Reshaping a minibinder for Stage V sporulation protein S

The starting design is a helical minibinder of 69 residues that lays its first and third helices against the target, bacterial Stage V sporulation protein S. All structures and binding changes described here are computed predictions, with nothing measured in the lab.

Target sequence: MEMLKVSANSNPKSVAGALAAVLREEGSAELQSVGAGAVNQAVKAIAIVRGFVAPNGMDLITIPAFVEIEIGGEERTAIKFIIEQR

Starting design: MSEEEEFEYFEAVYDAVQELRRQGYSLKDAVKIVEAILEKEKEEARGDEELEEIYEILMEYLEIYAENQ

Structure prediction before any mutation:
Amino acid sequence: MEMLKVSANSNPKSVAGALAAVLREEGSAELQSVGAGAVNQAVKAIAIVRGFVAPNGMDLITIPAFVEIEIGGEERTAIKFIIEQR
Amino acid sequence: MSEEEEFEYFEAVYDAVQELRRQGYSLKDAVKIVEAILEKEKEEARGDEELEEIYEILMEYLEIYAENQ
Repeated sequence: MEMLKVSANSNPKSVAGALAAVLREEGSAELQSVGAGAVNQAVKAIAIVRGFVAPNGMDLITIPAFVEIEIGGEERTAIKFIIEQR
Repeated sequence: MSEEEEFEYFEAVYDAVQELRRQGYSLKDAVKIVEAILEKEKEEARGDEELEEIYEILMEYLEIYAENQ
């Protein structure tokens, strides 16, 4: 499953474009976000992508999950968004 | 610009990248070629804030897409 990394500085439309591409190719996708700002941009991107793919009849669900990741040798808690078609 | 019109830009850029890949370019090289075109079009659109923003959004989209492939 393709994972897209989202930052607080990511443009939600840009993330949505990449998300739509991955959904088109694989049928599902994951976003990874560290920190409140990145979570904000990820959620916005998910909302935007629903509009992009709705004409194709794609109906998406999103499952948030905590994950532990390593950044620079340190553990950080991130939020992963699993996006699937229902 | 409508949501549908914006998505058409994403589809056009996606298709351009995939055509270059079909011709034998790697994903990263195809993205660089398309980004160079978008950068030039953005420069030619100087003063049109909406078009400048769209070109910036498309280039960032390609960076995100290419980094995670």

On the binder's first helix, E6 forms a salt bridge with target K13, F7 and F10 meet target F52, Y14 hydrogen-bonds to target E25, and D15 pairs with target R24. On the third helix, I57, E60, Y61 and I64 gather around target S14, while Y65 reaches target A21 and E25, and N68 rests on target M3 and L4. Every mutation below is in the binder, and each candidate is built on the running best, initially this design.

Is the binder predicted to bind better with E35I, which replaces a second-helix glutamate that has no lasting contact with the target?

Result: No, about the same, so the starting design stays. The isoleucine also sits away from the target, which probably explains the tolerance.

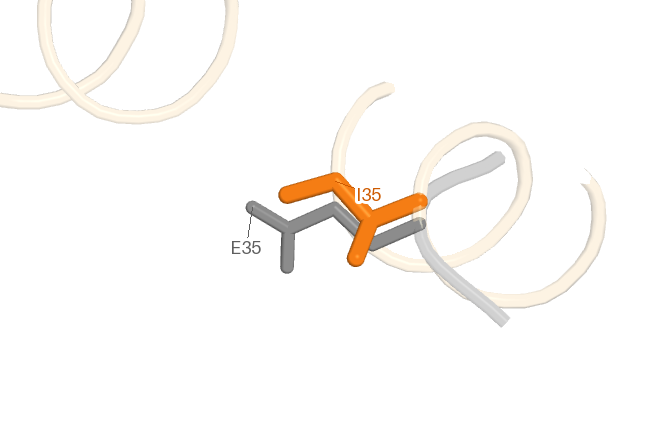
Binder mutation E35I, with the old side chain gray and the new one orange; target residues, blue in the close-ups, are too distant to appear here. Here and below, any dashes link polar atoms that lie close in one sampled model; only those that persist from model to model count as bonds in the text.

Binder F7 lies against target A20 and F52. How would you categorise the predicted effect of F7Y: affinity-enhancing, affinity-reducing or affinity-neutral?

Result: Affinity-neutral in the prediction, and not kept. Tyrosine meets the same residues, suggesting that the ring does the same job with a hydroxyl added.

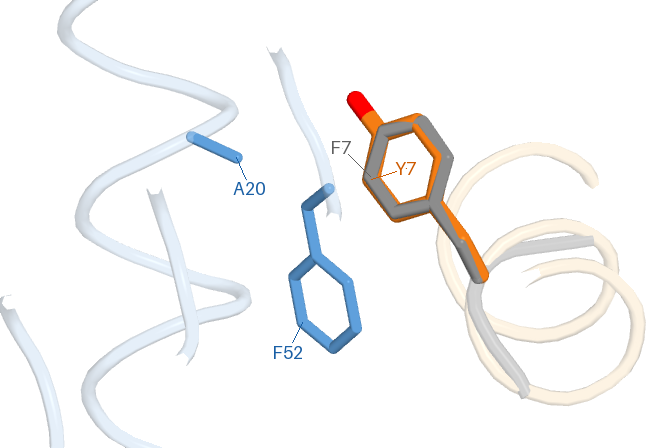
Binder mutation F7Y beside target A20 and F52.

Binder E3 grazes target G51 and F52, and E6 pairs with target K13. Would you estimate that E3R with E6R strengthens, weakens or preserves binding?

Result: Weakens it greatly, by this estimate. No reliable bound arrangement emerges. Arginine at position 6 plausibly turns attraction to target K13 into repulsion, though neither mutation is tested alone.

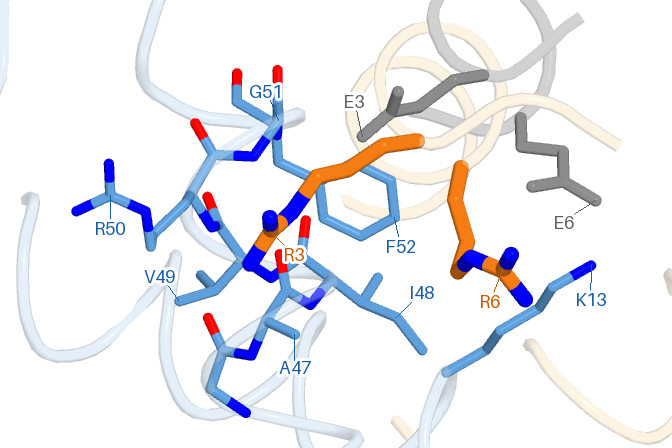
E3R and E6R overlaid on the earlier pose, near target K13, R50, G51 and F52.

Binder F7 touches target A20 and F52, while E60 hydrogen-bonds to the backbone of target N11 and leans on S14. How is a candidate with F7L and E60L expected to bind compared with the running best?

Result: It is predicted to bind far more weakly, and its placement is uncertain. Leucine's side chain cannot supply that hydrogen bond, but either mutation could be responsible.

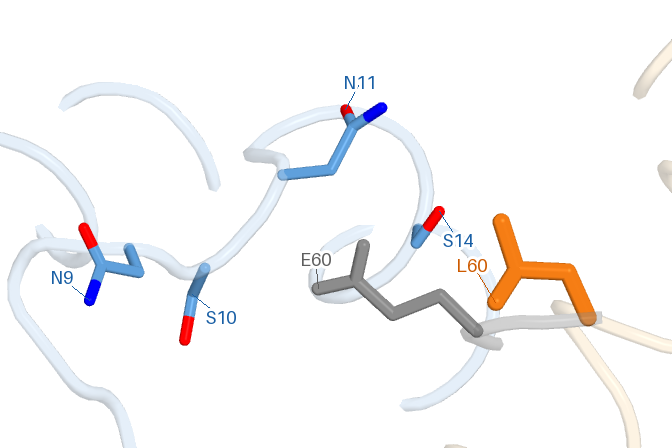
Binder mutation E60L with target N9, S10, N11 and S14.

F7A trims the ring that meets target A20 and F52, and Q69M replaces a terminal residue that skims target E2, V22 and E25. Is this candidate predicted to hold on as well as before?

Result: No, it is predicted to hold on less well. Binder A7 keeps target F52 but loses A20, and M69 settles against target E2. Reduced nonpolar packing may contribute, as may the loss of binder D15's salt bridge to target R24.

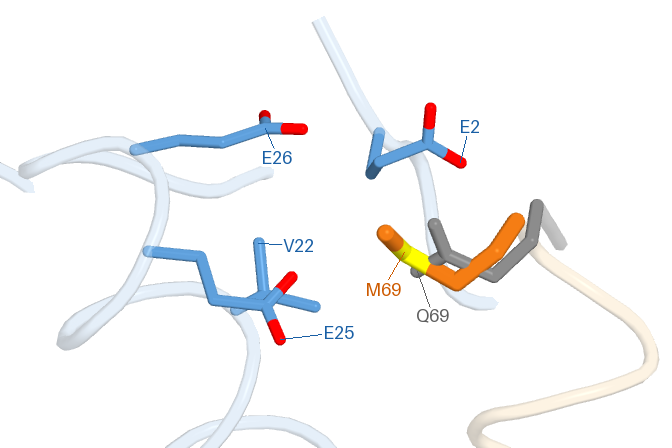
Binder mutation Q69M with target E2, V22, E25 and E26.

Binder N68, at the end of the third helix, rests on target M3 and L4. Where does N68S stand relative to the running best in predicted binding?

Result: Ahead in the prediction, and it becomes the running best. Serine only brushes target E2, M3, L4 and V22, while target R24 switches its salt bridge from binder D15 to E11. These contacts do not clearly explain the gain.

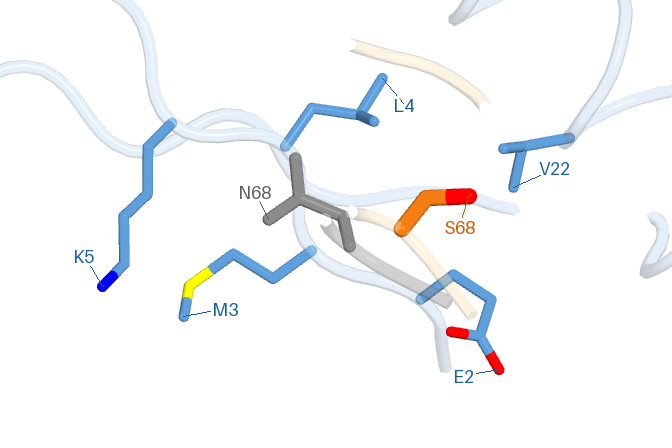
Binder mutation N68S with target E2, M3, L4, K5 and V22.

Binder F7 now touches target F52, E11 pairs with target R24, Y14 covers target A21 and R24, and I57 meets target N11, K13 and S14. Is predicted binding better with F7Y, E11D, Y14R and I57V together?

Result: No, it is computed to be far worse, with no dependable pose. Arginine near target R24 could be repelled, and the shorter aspartate and valine could lose reach, but these effects cannot be separated.

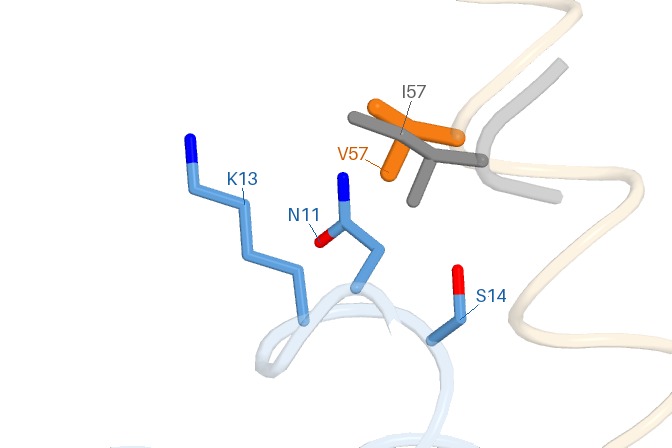
I57V overlaid on the earlier pose, beside target N11, K13 and S14.

Binder E3 and I54 have no persistent target partners here, E60 bonds to the backbone of target N11, and I64 sits against target S14, V15 and A18. Which category of predicted affinity fits E3L, I54M, E60K and I64N combined: enhancing, reducing or neutral?

Result: Strongly affinity-reducing, as modelled. The binder cannot be placed with confidence. The charge reversal at 60 and the polar group at 64 are the likelier causes, since both alter established contacts.

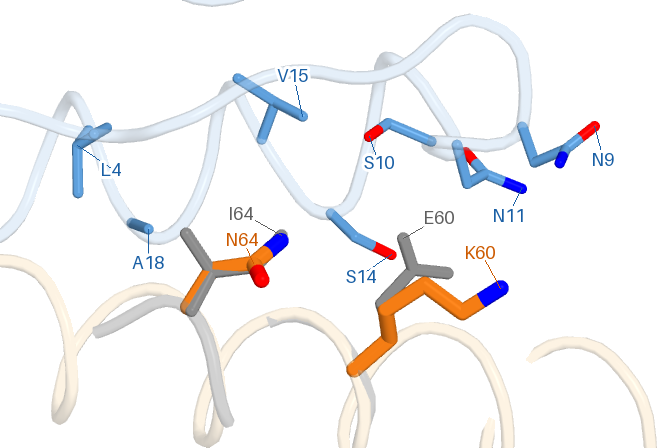
I64N and E60K overlaid on the earlier pose, near target L4, N11, S14, V15 and A18.

Binder Y14 lies over target A21 and R24, and I57 over target N11, K13 and S14. What is your estimate for Y14E with I57H: is binding strengthened, weakened or preserved?

Result: Greatly weakened, by this estimate, and the pose is unresolved. Both mutations put more polar groups at packing positions, which may be the cost.

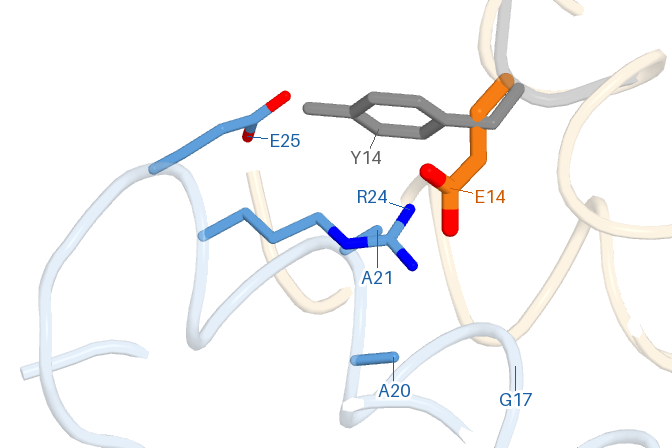
Y14E overlaid on the earlier pose, near target G17, A20, A21, R24 and E25.

Binder I64 nestles against target S14, V15 and A18. How would you describe the expected binding of I64Q compared with the running best?

Result: It is predicted to bind far more weakly. Glutamine touches target L4 and A18 and hydrogen-bonds to the backbone of K5, but gives up S14 and V15. A new hydrogen bond apparently does not repay the loss of a compact nonpolar side chain here.

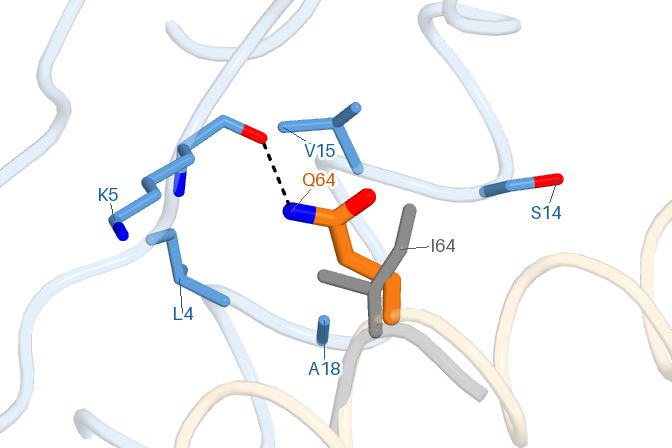
Binder mutation I64Q with target L4, K5, S14, V15 and A18.

Binder F7 presses against target F52. With F7L alone, is the binder still expected to hold on as well?

Result: No, its predicted hold is much weaker. Leucine still reaches target F52, while binder Y14 loses touch with target R24. Leucine's forked shape may fit less well than a flat ring, though the contacts hardly account for so large a drop.

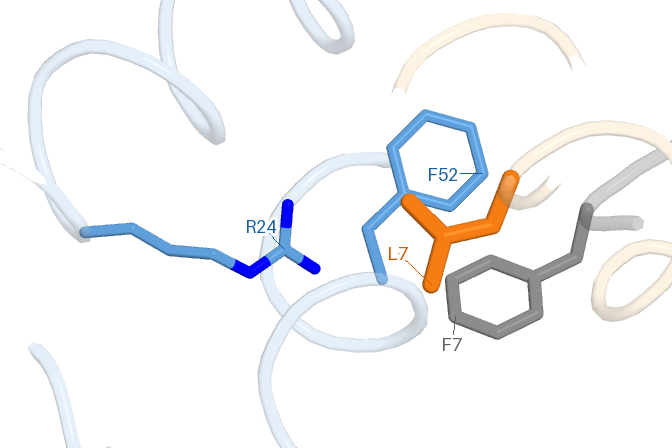
Binder mutation F7L with target R24 and F52.

Binder I57 meets target N11, K13 and S14, and I64 meets target S14, V15 and A18. Where would you place I57L with I64F against the running best in predicted binding?

Result: Far behind in the prediction, without a trustworthy pose. Both replacements are hydrophobic, so shape or size probably matters at one or both sites.

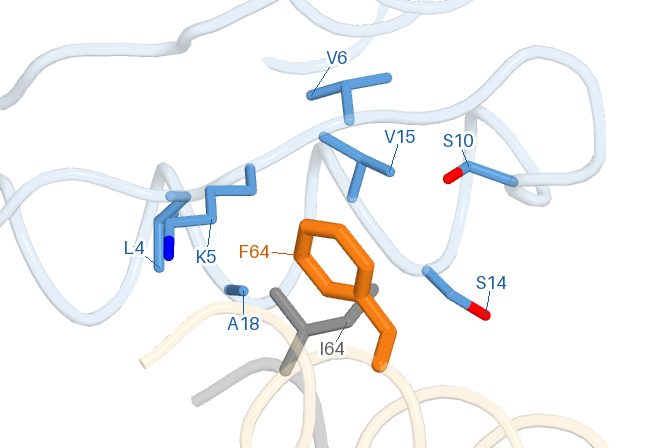
Binder mutation I64F near target L4, V6, S14, V15 and A18.

Does modelled binding improve with I64W, which puts tryptophan where isoleucine touches target S14, V15 and A18?

Result: No, modelled binding is far worse, and no convincing complex forms. This single mutation suggests that the space against the target helix is too tight for a large ring.

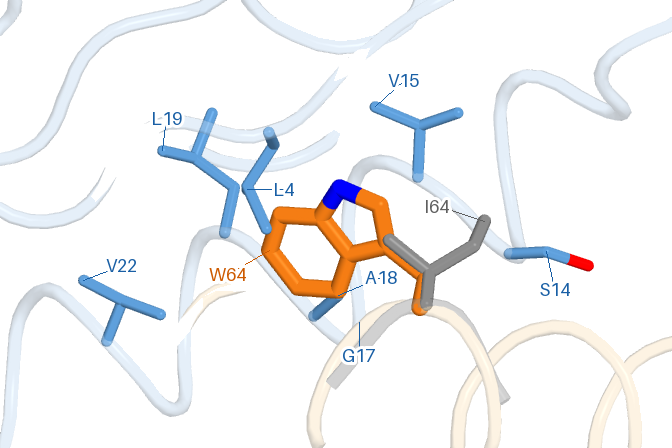
I64W overlaid on the earlier pose, near target L4, S14, V15, A18 and V22.

Binder I57 lies along target N11, K13 and S14, and E60 bonds to the backbone of target N11. Would you class I57N with E60L as enhancing, reducing or neutral for predicted affinity?

Result: Sharply affinity-reducing in the calculation, which leaves the binder's position in doubt. Lost packing at 57, a lost hydrogen bond at 60, or both could be behind it.

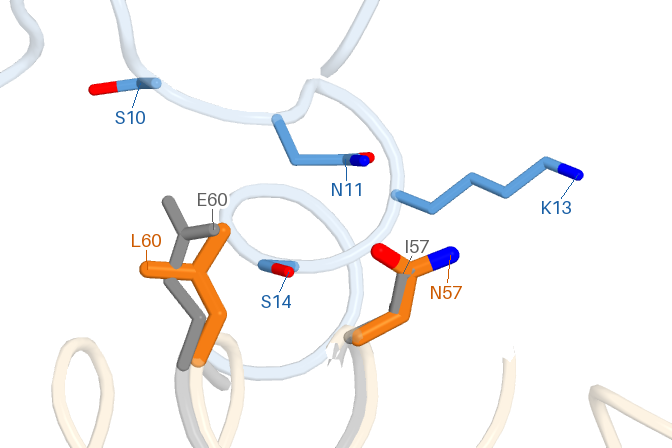
I57N and E60L overlaid on the earlier pose, near target S10, N11, K13 and S14.

E60R reverses the charge of the residue that touches target S14 and bonds to the backbone of N11. By your estimate, does it strengthen, weaken or preserve binding?

Result: Weakens it severely, by this estimate, with no settled pose. Glutamate can accept a hydrogen bond from a backbone NH, whereas arginine's side chain is a donor and probably cannot take over.

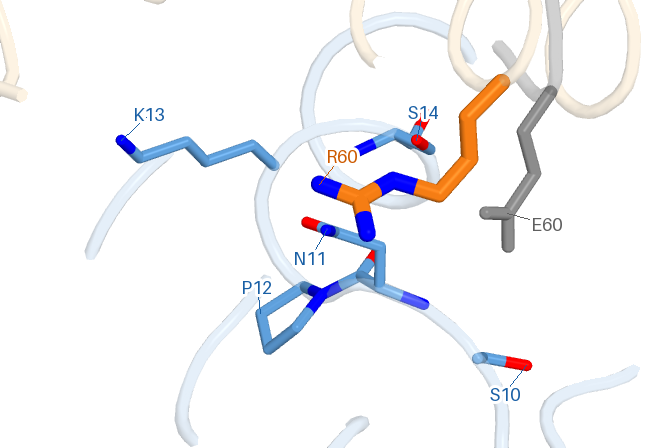
E60R overlaid on the earlier pose, near target S10, N11, P12, K13 and S14.

On the first helix, binder E8 makes no regular target contact, and Q18 hydrogen-bonds to target E25. How does the expected binding of E8R with Q18M compare with the running best?

Result: It is predicted to bind more tightly, and both mutations join N68S in the running best. Binder R8 stays clear of the target, and M18 only grazes target E25. Elsewhere, binder Y65 gains target V22, F7 regains target A20, and D15 replaces E11 as the partner of target R24. The benefit may come indirectly from this resettling, and neither mutation can claim it alone.

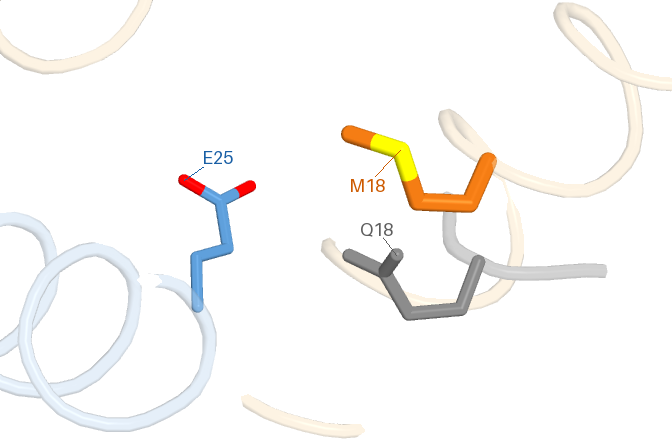
Binder mutation Q18M beside target E25.

Binder E3 skims target G51 and F52, D15 pairs with target R24, I54 has no stable target contact, and S68 rests on target L4. With E3L, D15N, I54M and S68N, is the predicted hold as good as before?

Result: Yes, about as good in the prediction, so the running best is unchanged. Binder L3 sits against target G51 and F52, and N68 against target M3 and L4, but N15 loses the salt bridge and M54 stays off the interface. Gains and losses may cancel.

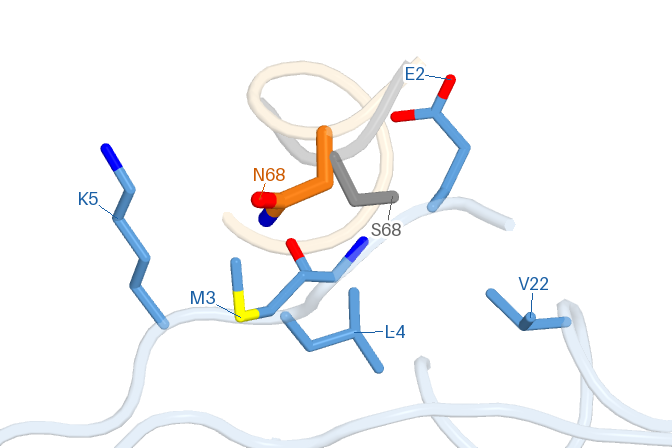
Binder mutation S68N with target E2, M3, L4, K5 and V22.

Binder E3 skims target G51 and F52, F7 meets target A20 and F52, I54 lacks a regular target partner, and I64 touches target S14, V15 and A18. Where does a candidate with E3L, F7M, I54M and I64V stand in predicted binding?

Result: Ahead in the prediction, and all four mutations are carried forward. Binder L3 lies against target G51 and F52, M7 reaches target F52 and P55, V64 keeps target A18, and M54 remains out of contact. Wider nonpolar cover around target F52 is a plausible reason, although no mutation is isolated.

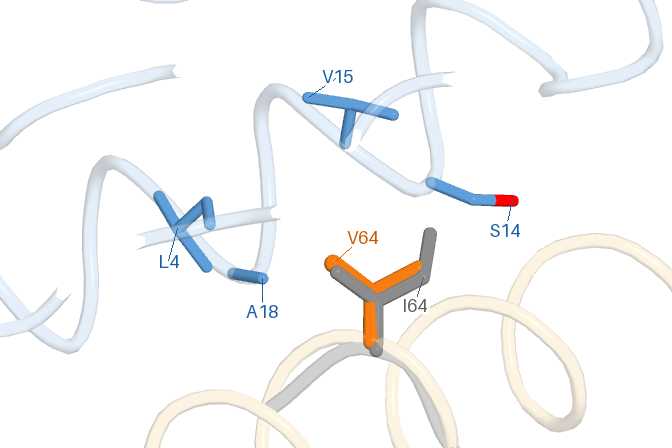
Binder mutation I64V with target L4, S14, V15 and A18.

In this running best, binder E60 touches target N11 and S14 and keeps its hydrogen bond to the N11 backbone. Is binding predicted to be better with E60L alone?

Result: No, it is predicted to be far worse, with no reliable placement, so E60 stays. As with arginine, the likely problem is the missing hydrogen-bond acceptor.

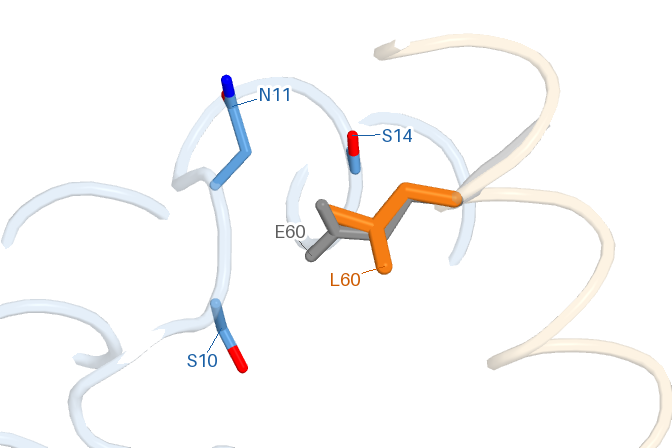
E60L overlaid on the earlier pose, beside target S10, N11 and S14.

The best design overall carries E3L, F7M, E8R, Q18M, I54M, I64V and N68S. Its predicted binding is far better than that of the starting design, and its interface is modelled with confidence.

Final design: MSLEEEMRYFEAVYDAVMELRRQGYSLKDAVKIVEAILEKEKEEARGDEELEEMYEILMEYLEVYAESQ

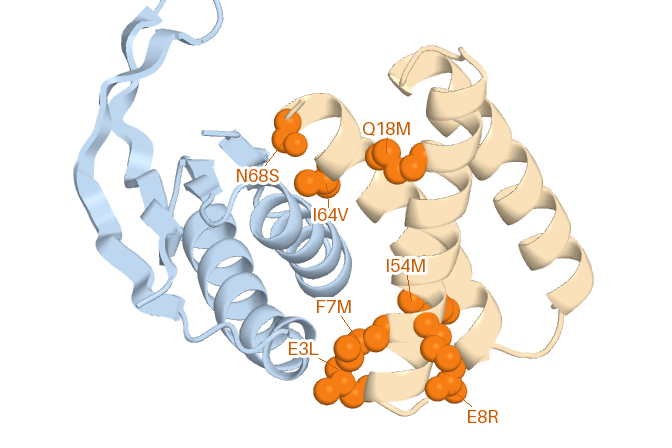
The final complex, with the target pale blue, the binder pale orange and the side chains that differ from the start as orange spheres.

What does this target want from a binder? On the third helix, the predictions favor glutamate at 60, bonded to the backbone of target N11, and a compact nonpolar residue, isoleucine or valine, at 64 against target A18. Binder I57 stays against target K13 and S14, although its replacements are only tested alongside other mutations. Binder Y61 and Y65, never varied, cover the target helix from S14 to E25, and serine is preferred to asparagine at 68.

On the first helix, the predictions favor nonpolar cover for target F52, supplied in the best design by binder L3, M7 and F10. Phenylalanine and tyrosine also serve at 7. That design retains binder E6 opposite target K13 and binder Y14 against target A21 and E25.

The predictions argue against leucine or arginine at 60, glutamine or tryptophan at 64, and leucine at 7. With less certainty, because the mutations come in groups, they also discourage a positive charge at 6, charged residues at 14 and polar residues at 57.